Scientist: The target is the PTS sugar transporter subunit IIA from a candidate division KSB1 bacterium: MRLSEYLSESLILLDLNTESKTEAFRAMVSTLAHENMISEPHTFLKEVIAREEIEPTCVGHGIALPHARTQCVDRPVIIIARTKRGIPFTPIPKDRVHLIFMMGTPADAPNLYLQLLSQLCRLLHNGAFREQLLTATTSQEVLQLLSQEPECANMSLAAA

The starting design is a 64-residue minibinder: SAARRLIDRIISFFRSGEFTSEFFDLIDQLFADEDAYREFTERVADDEELMFLFRIARLYLFDQ

Modelled complex:
Amino acid sequence: MRLSEYLSESLILLDLNTESKTEAFRAMVSTLAHENMISEPHTFLKEVIAREEIEPTCVGHGIALPHARTQCVDRPVIIIARTKRGIPFTPIPKDRVHLIFMMGTPADAPNLYLQLLSQLCRLLHNGAFREQLLTATTSQEVLQLLSQEPECANMSLAAA
Amino acid sequence: SAARRLIDRIISFFRSGEFTSEFFDLIDQLFADEDAYREFTERVADDEELMFLFRIARLYLFDQ
């Protein structure tokens, strides 16, 4: 599995200007809906918000992974957003997020979610790669970065 | 000592970048063992890269 298989330039938002987490989620889900990636946008949005309320998905380095396992998709969907100002994901100042990977996976295919998490760990553990994502100037550049094997990455996944 | 071996294996997976089903099985074992969990978090508390990867892996726990 490669993340780039689920992305296009239209699913990479380089200049998100929303001020809150909820506004960001609405914009990203609206884009997924506009691109015909999800069947029930309001349901998917509610599912993502509900999951975020269980435990915020900010993971450090200005990155968050809002997601839901959902009946709204038949295959994994991914949308990426970047914001220069950052968005507070919790009341804690260090939880300001600049790069968001929003994901939806089929509710009856939990292995696909594990494969996505495995790919995200592989790509994002590399600090130079994270910096390349933050400084890319076009959506095509981001898509190309995600299509290439990251430096020093070794992908040996049993199910991949 | 079993806790130490579990923790060392998890850290080895973090550093190799090999996030297989075996890695996630080890994460489940860590969460089930309060003493191992505490020792792991204390050991990696000052390592931002390991904490970052741990937080990503932790999402799996909340999605069960």

Where do they meet?

Colleague: The binder's fourth helix lies across the target's loop from E55 to H61, and its D63 reaches target R51, H67, R69 and Y113. Binder F19 and F24 rest against the helical stretch from L114 to R122. All the structures and binding effects here are computed, not measured.

Scientist: Take the starting design as the reference, the one to beat. Binder F62 rests on target E55. What does F62N do?

Colleague: Predicted affinity hardly moves. The asparagine hydrogen-bonds to E55, perhaps making up for the lost ring contact.

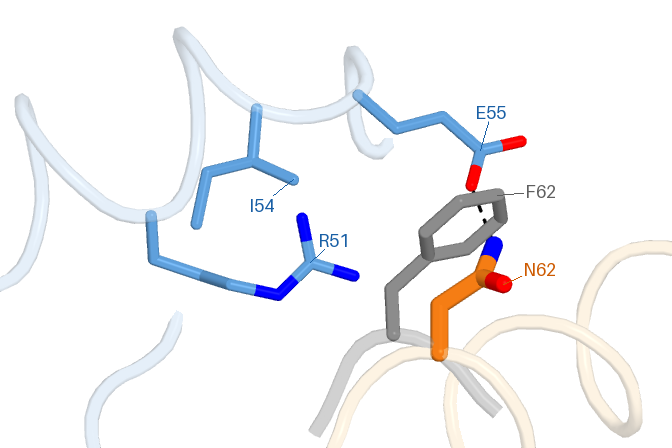
F62N near target R51, I54 and E55, with the old side chain gray, the new one orange and target residues blue. Dashes in these pictures mark polar contacts in a single prediction; a bond that most other predictions lack is treated as absent in the text.

Scientist: And F62M, replacing that same ring on E55?

Colleague: This candidate is also predicted to match the reference. Methionine only grazes target R51 and E55, which suggests the ring contributes little.

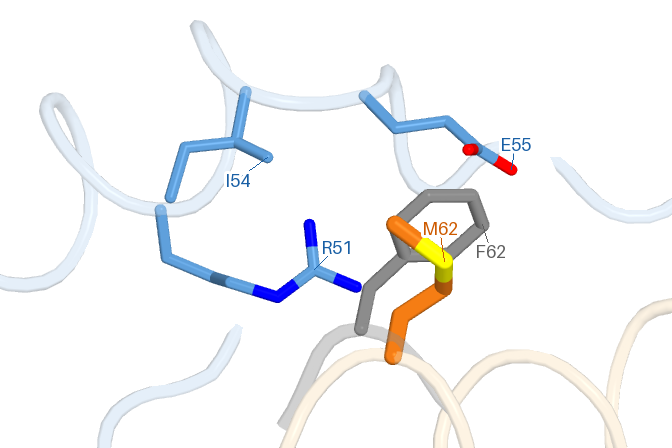
F62M beside target R51, I54 and E55.

Scientist: Binder T20, in a loop, has no lasting target contact. What about T20I?

Colleague: No real change is expected. Isoleucine finds no steady partner either, so its extra hydrophobic surface seems to go unused.

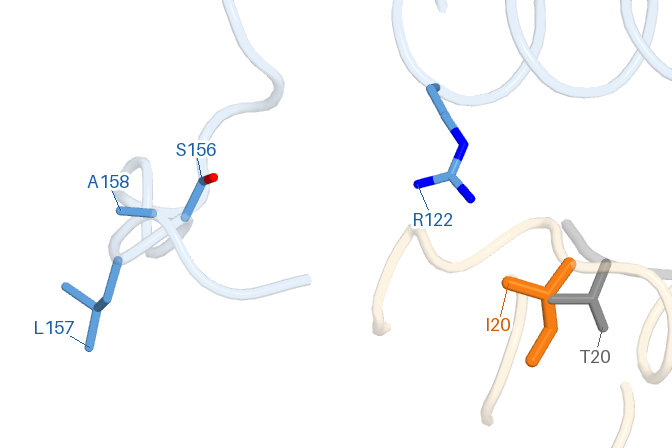
T20I with target R122, S156, L157 and A158.

Scientist: G17S alters a binder loop glycine that just brushes target R122. How does it fare?

Colleague: It scores level with the reference in the predictions. The serine hydrogen-bonds to target H125, but an exposed bond may gain little over one to water.

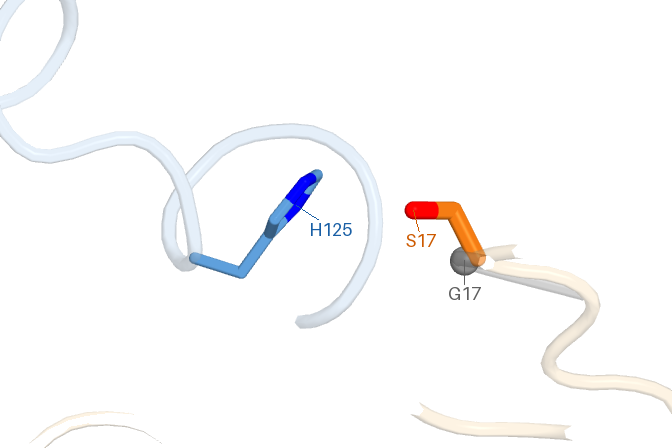
G17S near target H125.

Scientist: Binder F19 lies against target S118, C121 and R122, with a backbone hydrogen bond to S118. What happens with F19R?

Colleague: The candidate is predicted to bind far worse. Arginine holds no steady contact, and the fourth helix's packing shifts too. A flexible, charged chain is probably a poor substitute for a flat ring here, especially beside the positive R122.

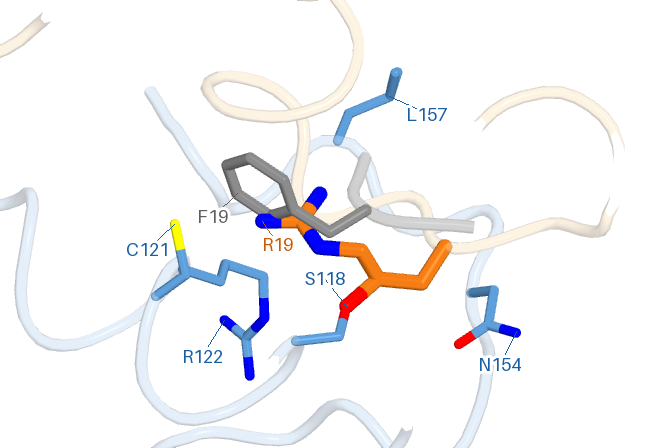
F19R with target S118, C121 and R122.

Scientist: What about E18A, where the binder's glutamate has no stable partner on the target?

Colleague: Modelled binding stays about the same. Alanine has no partner either, so that charge looks dispensable.

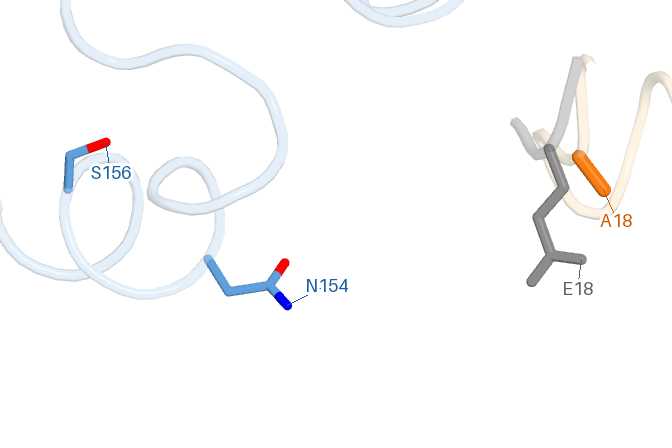
E18A near target N154 and S156.

Scientist: Binder F24, in the second helix, sits on target L114 and L117. What does F24H do?

Colleague: It is expected to reduce affinity. Histidine makes no lasting contact, although the fourth helix picks up some packing on L117. The leucines likely need a more hydrophobic partner than this smaller, polar ring.

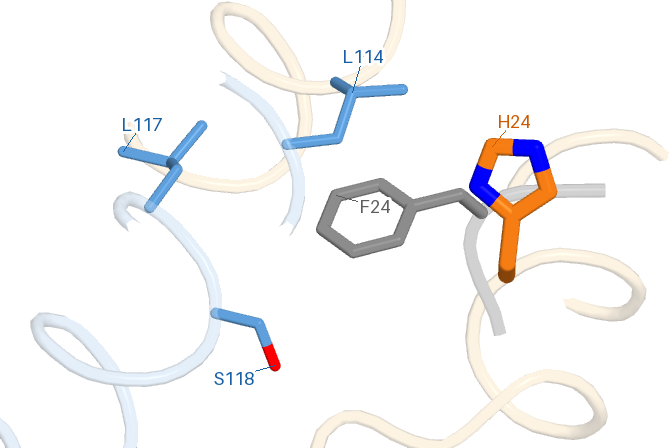
F24H beside target L114, L117 and S118.

Scientist: S16E puts a charge in the binder's first helix, where the serine makes no steady target contact. Any effect?

Colleague: Essentially none is predicted. The glutamate also stays clear of the target, with nothing there to pair with.

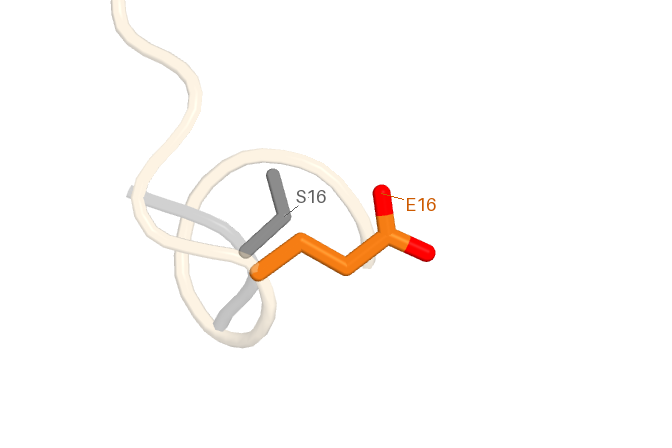
S16E, with no target residue close enough to show.

Scientist: Binder L53 touches target C121 and H125. How about L53F?

Colleague: The prediction is a tie with the reference. Phenylalanine meets the same residues. Binder I56 gains packing on target L117 while binder L59 and D63 lose contacts, so the bulk may simply redistribute the fit.

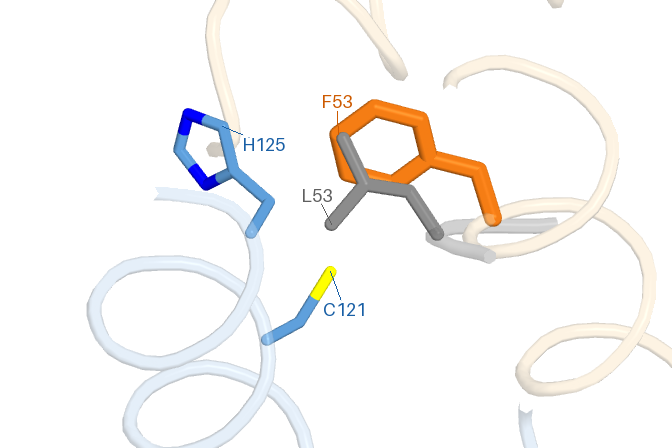
L53F against target C121 and H125.

Scientist: Back at binder F62 and its contact with target E55, what does F62Y give?

Colleague: Comparable predicted affinity. Tyrosine rests on E55 too, and its hydroxyl adds no steady bond. The starting design remains the reference.

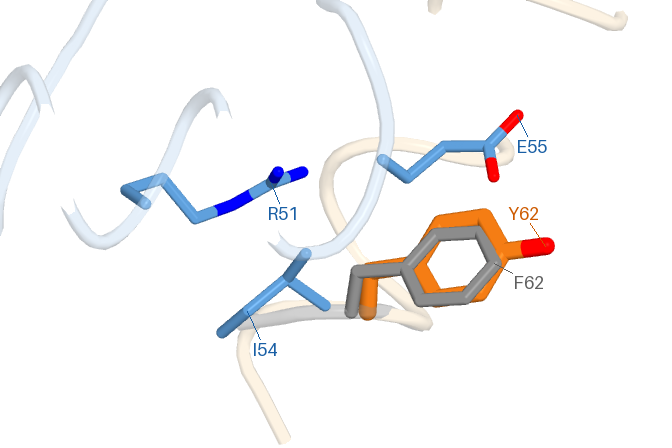
F62Y near target R51, I54 and E55.

Scientist: Binder F52 packs against target V59, G60, H61, I63, L124 and R130. What comes of F52S?

Colleague: This candidate is predicted to bind better and becomes the reference. Serine gives up that packing and hydrogen-bonds to the backbone of target V59. Binder F14 and F19 now engage target H125, and binder R55 forms a salt bridge with target D95, while binder E49 loses its links to H61 and R130. The small side chain may let the binder settle differently, so a residue with many contacts need not be the best fit.

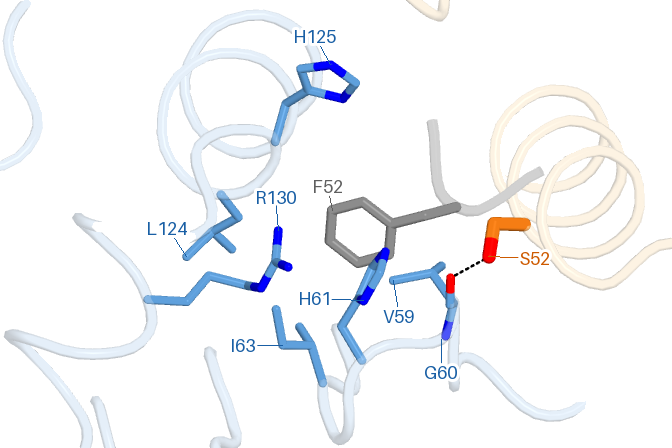
F52S with target V59, G60, H61, I63, L124 and R130.

Scientist: Along with that bridge to D95, binder R55 lies on target C58 and V59. What about R55H?

Colleague: It scores below the new reference in the predictions. Histidine keeps the packing but loses the salt bridge, probably because it is shorter and mostly uncharged.

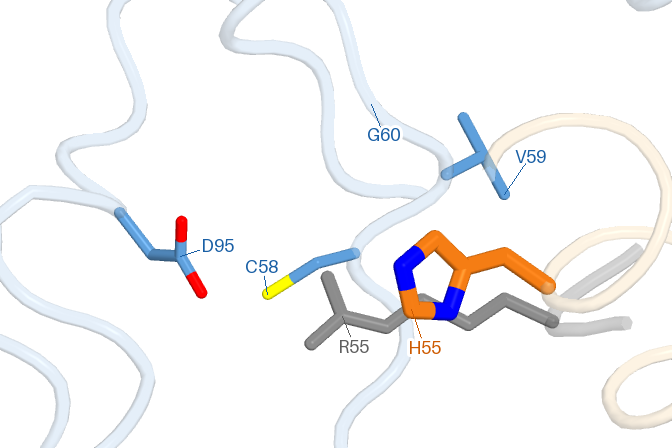
R55H near target C58, V59 and D95.

Scientist: Binder L59 contacts target T57, V59, L65 and L117, and its backbone hydrogen-bonds to Y113. What does L59V do?

Colleague: The edit is expected to enhance affinity, so it joins F52S in the reference. Valine packs only on target T57, and its backbone now bonds to target R51. Binder F24 also regains contact with L117. A shorter side chain may seat the helix more comfortably, though the contacts alone don't settle the reason.

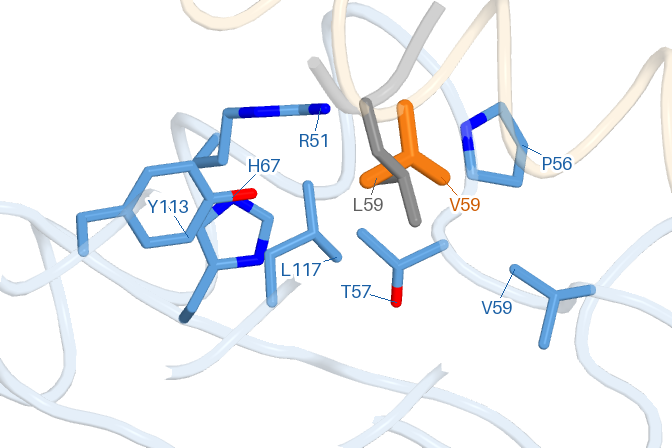
L59V among target R51, T57, V59, Y113 and L117.

Scientist: Binder E49 now has no steady target partner. And E49D?

Colleague: Binding is predicted to be much the same. Aspartate keeps the charge and only skims target H61, apparently too lightly to matter.

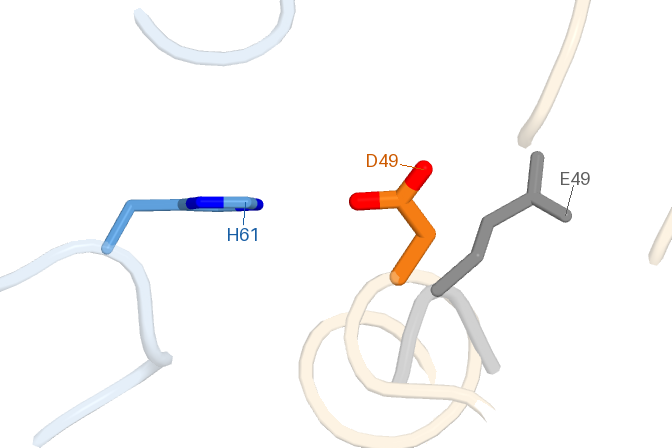
E49D near target H61.

Scientist: In this reference, binder F19 covers target C121, R122 and H125, its backbone still bonded to S118. How does F19Y compare?

Colleague: They come out about even in predicted affinity. Tyrosine keeps those contacts and adds a hydrogen bond to H125, while binder F14 stops packing there. Together with F19R, this suggests that the aromatic ring is what counts.

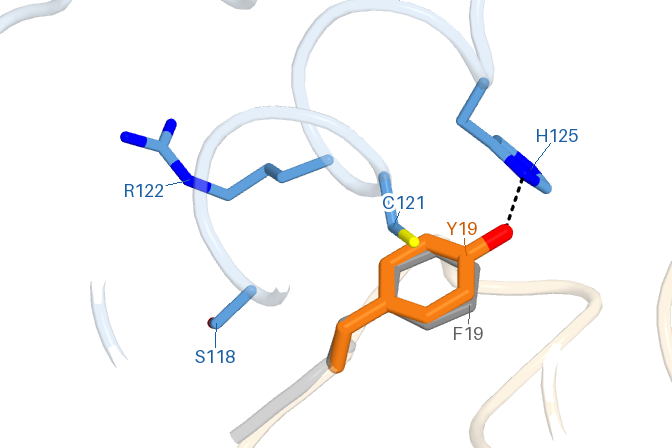
F19Y with target S118, C121, R122 and H125.

Scientist: Binder F62 now touches both I54 and E55 on the target. What happens with F62W?

Colleague: That candidate is predicted to bind worse. Tryptophan adds packing on target R51 and a hydrogen bond to E55, but binder V59 loses its backbone bond to R51, and binder F14 its packing on H125. Asparagine, methionine and tyrosine are tolerated in the starting design, so the larger ring may be crowding R51 in this one.

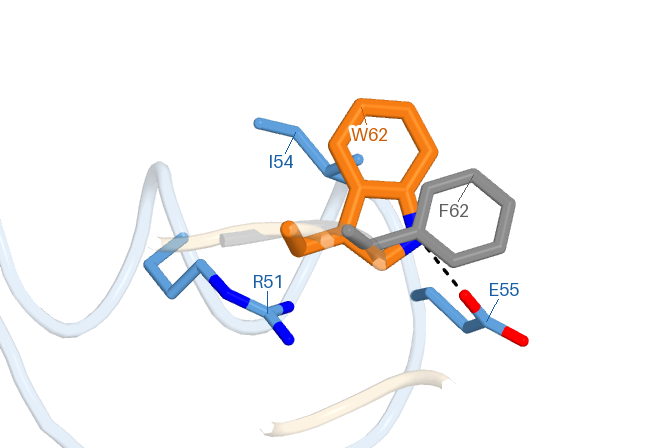
F62W beside target R51, I54 and E55.

Scientist: Binder M51, in the fourth helix, makes no sustained contact with the target. What does M51Y do?

Colleague: It scores above the reference in predicted binding and is carried forward. Tyrosine lies against target K94 and hydrogen-bonds to D95. Binder R55 leaves D95 for a salt bridge with target E55 and hydrogen bonds to the backbone of P56 and C58. The gain plausibly comes from both the wider interface and the repositioned arginine.

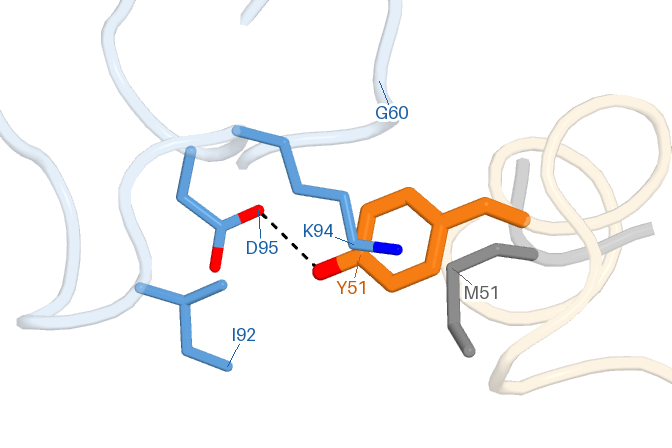
M51Y near target I92, K94 and D95.

Scientist: And D35E, in the binder's third helix, where the aspartate has no steady target contact?

Colleague: Affinity is expected to stay about level. Glutamate carries the same charge and is equally remote from the target, so the reference stands.

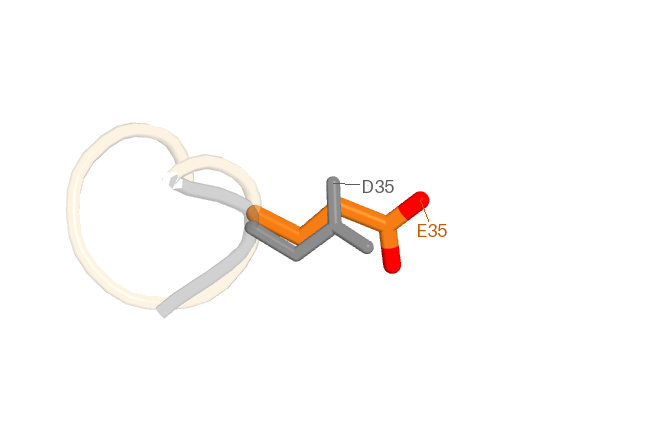
D35E, with no target residue near enough to draw.

Scientist: Which design comes out best overall?

Colleague: The one combining F52S, L59V and M51Y. It is predicted to bind far better than the starting design, and its interface is modelled with confidence. Its sequence is: SAARRLIDRIISFFRSGEFTSEFFDLIDQLFADEDAYREFTERVADDEELYSLFRIARVYLFDQ

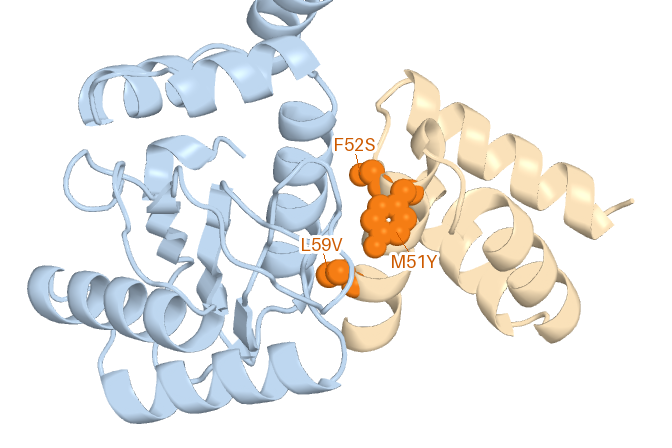
The final complex, with the target pale blue, the binder pale orange and the side chains that differ from the start as orange spheres.

Scientist: So what does this target want from a binder?

Colleague: The predictions favor aromatic rings against its helical face: phenylalanine or tyrosine at binder position 19, over target C121, R122 and H125, and phenylalanine at 24, over L114 and L117. Along the fourth helix, they favor a small serine at 52 that bonds to the target's loop backbone, and a compact valine at 59. Tyrosine at 51 reaches target K94 and D95, while arginine at 55 offers the length and charge to pair with a nearby acid.

Binder F14, I56, Y60, R58 and D63 also carry the modelled interface, with the last two pairing with target E55 and R51 respectively, but no edit tests them. The substitutions to avoid, by these predictions, are arginine at 19, histidine at 24 or 55, and tryptophan at 62. Edits that stay clear of the target change little, and an added hydrogen bond does not guarantee a predicted gain.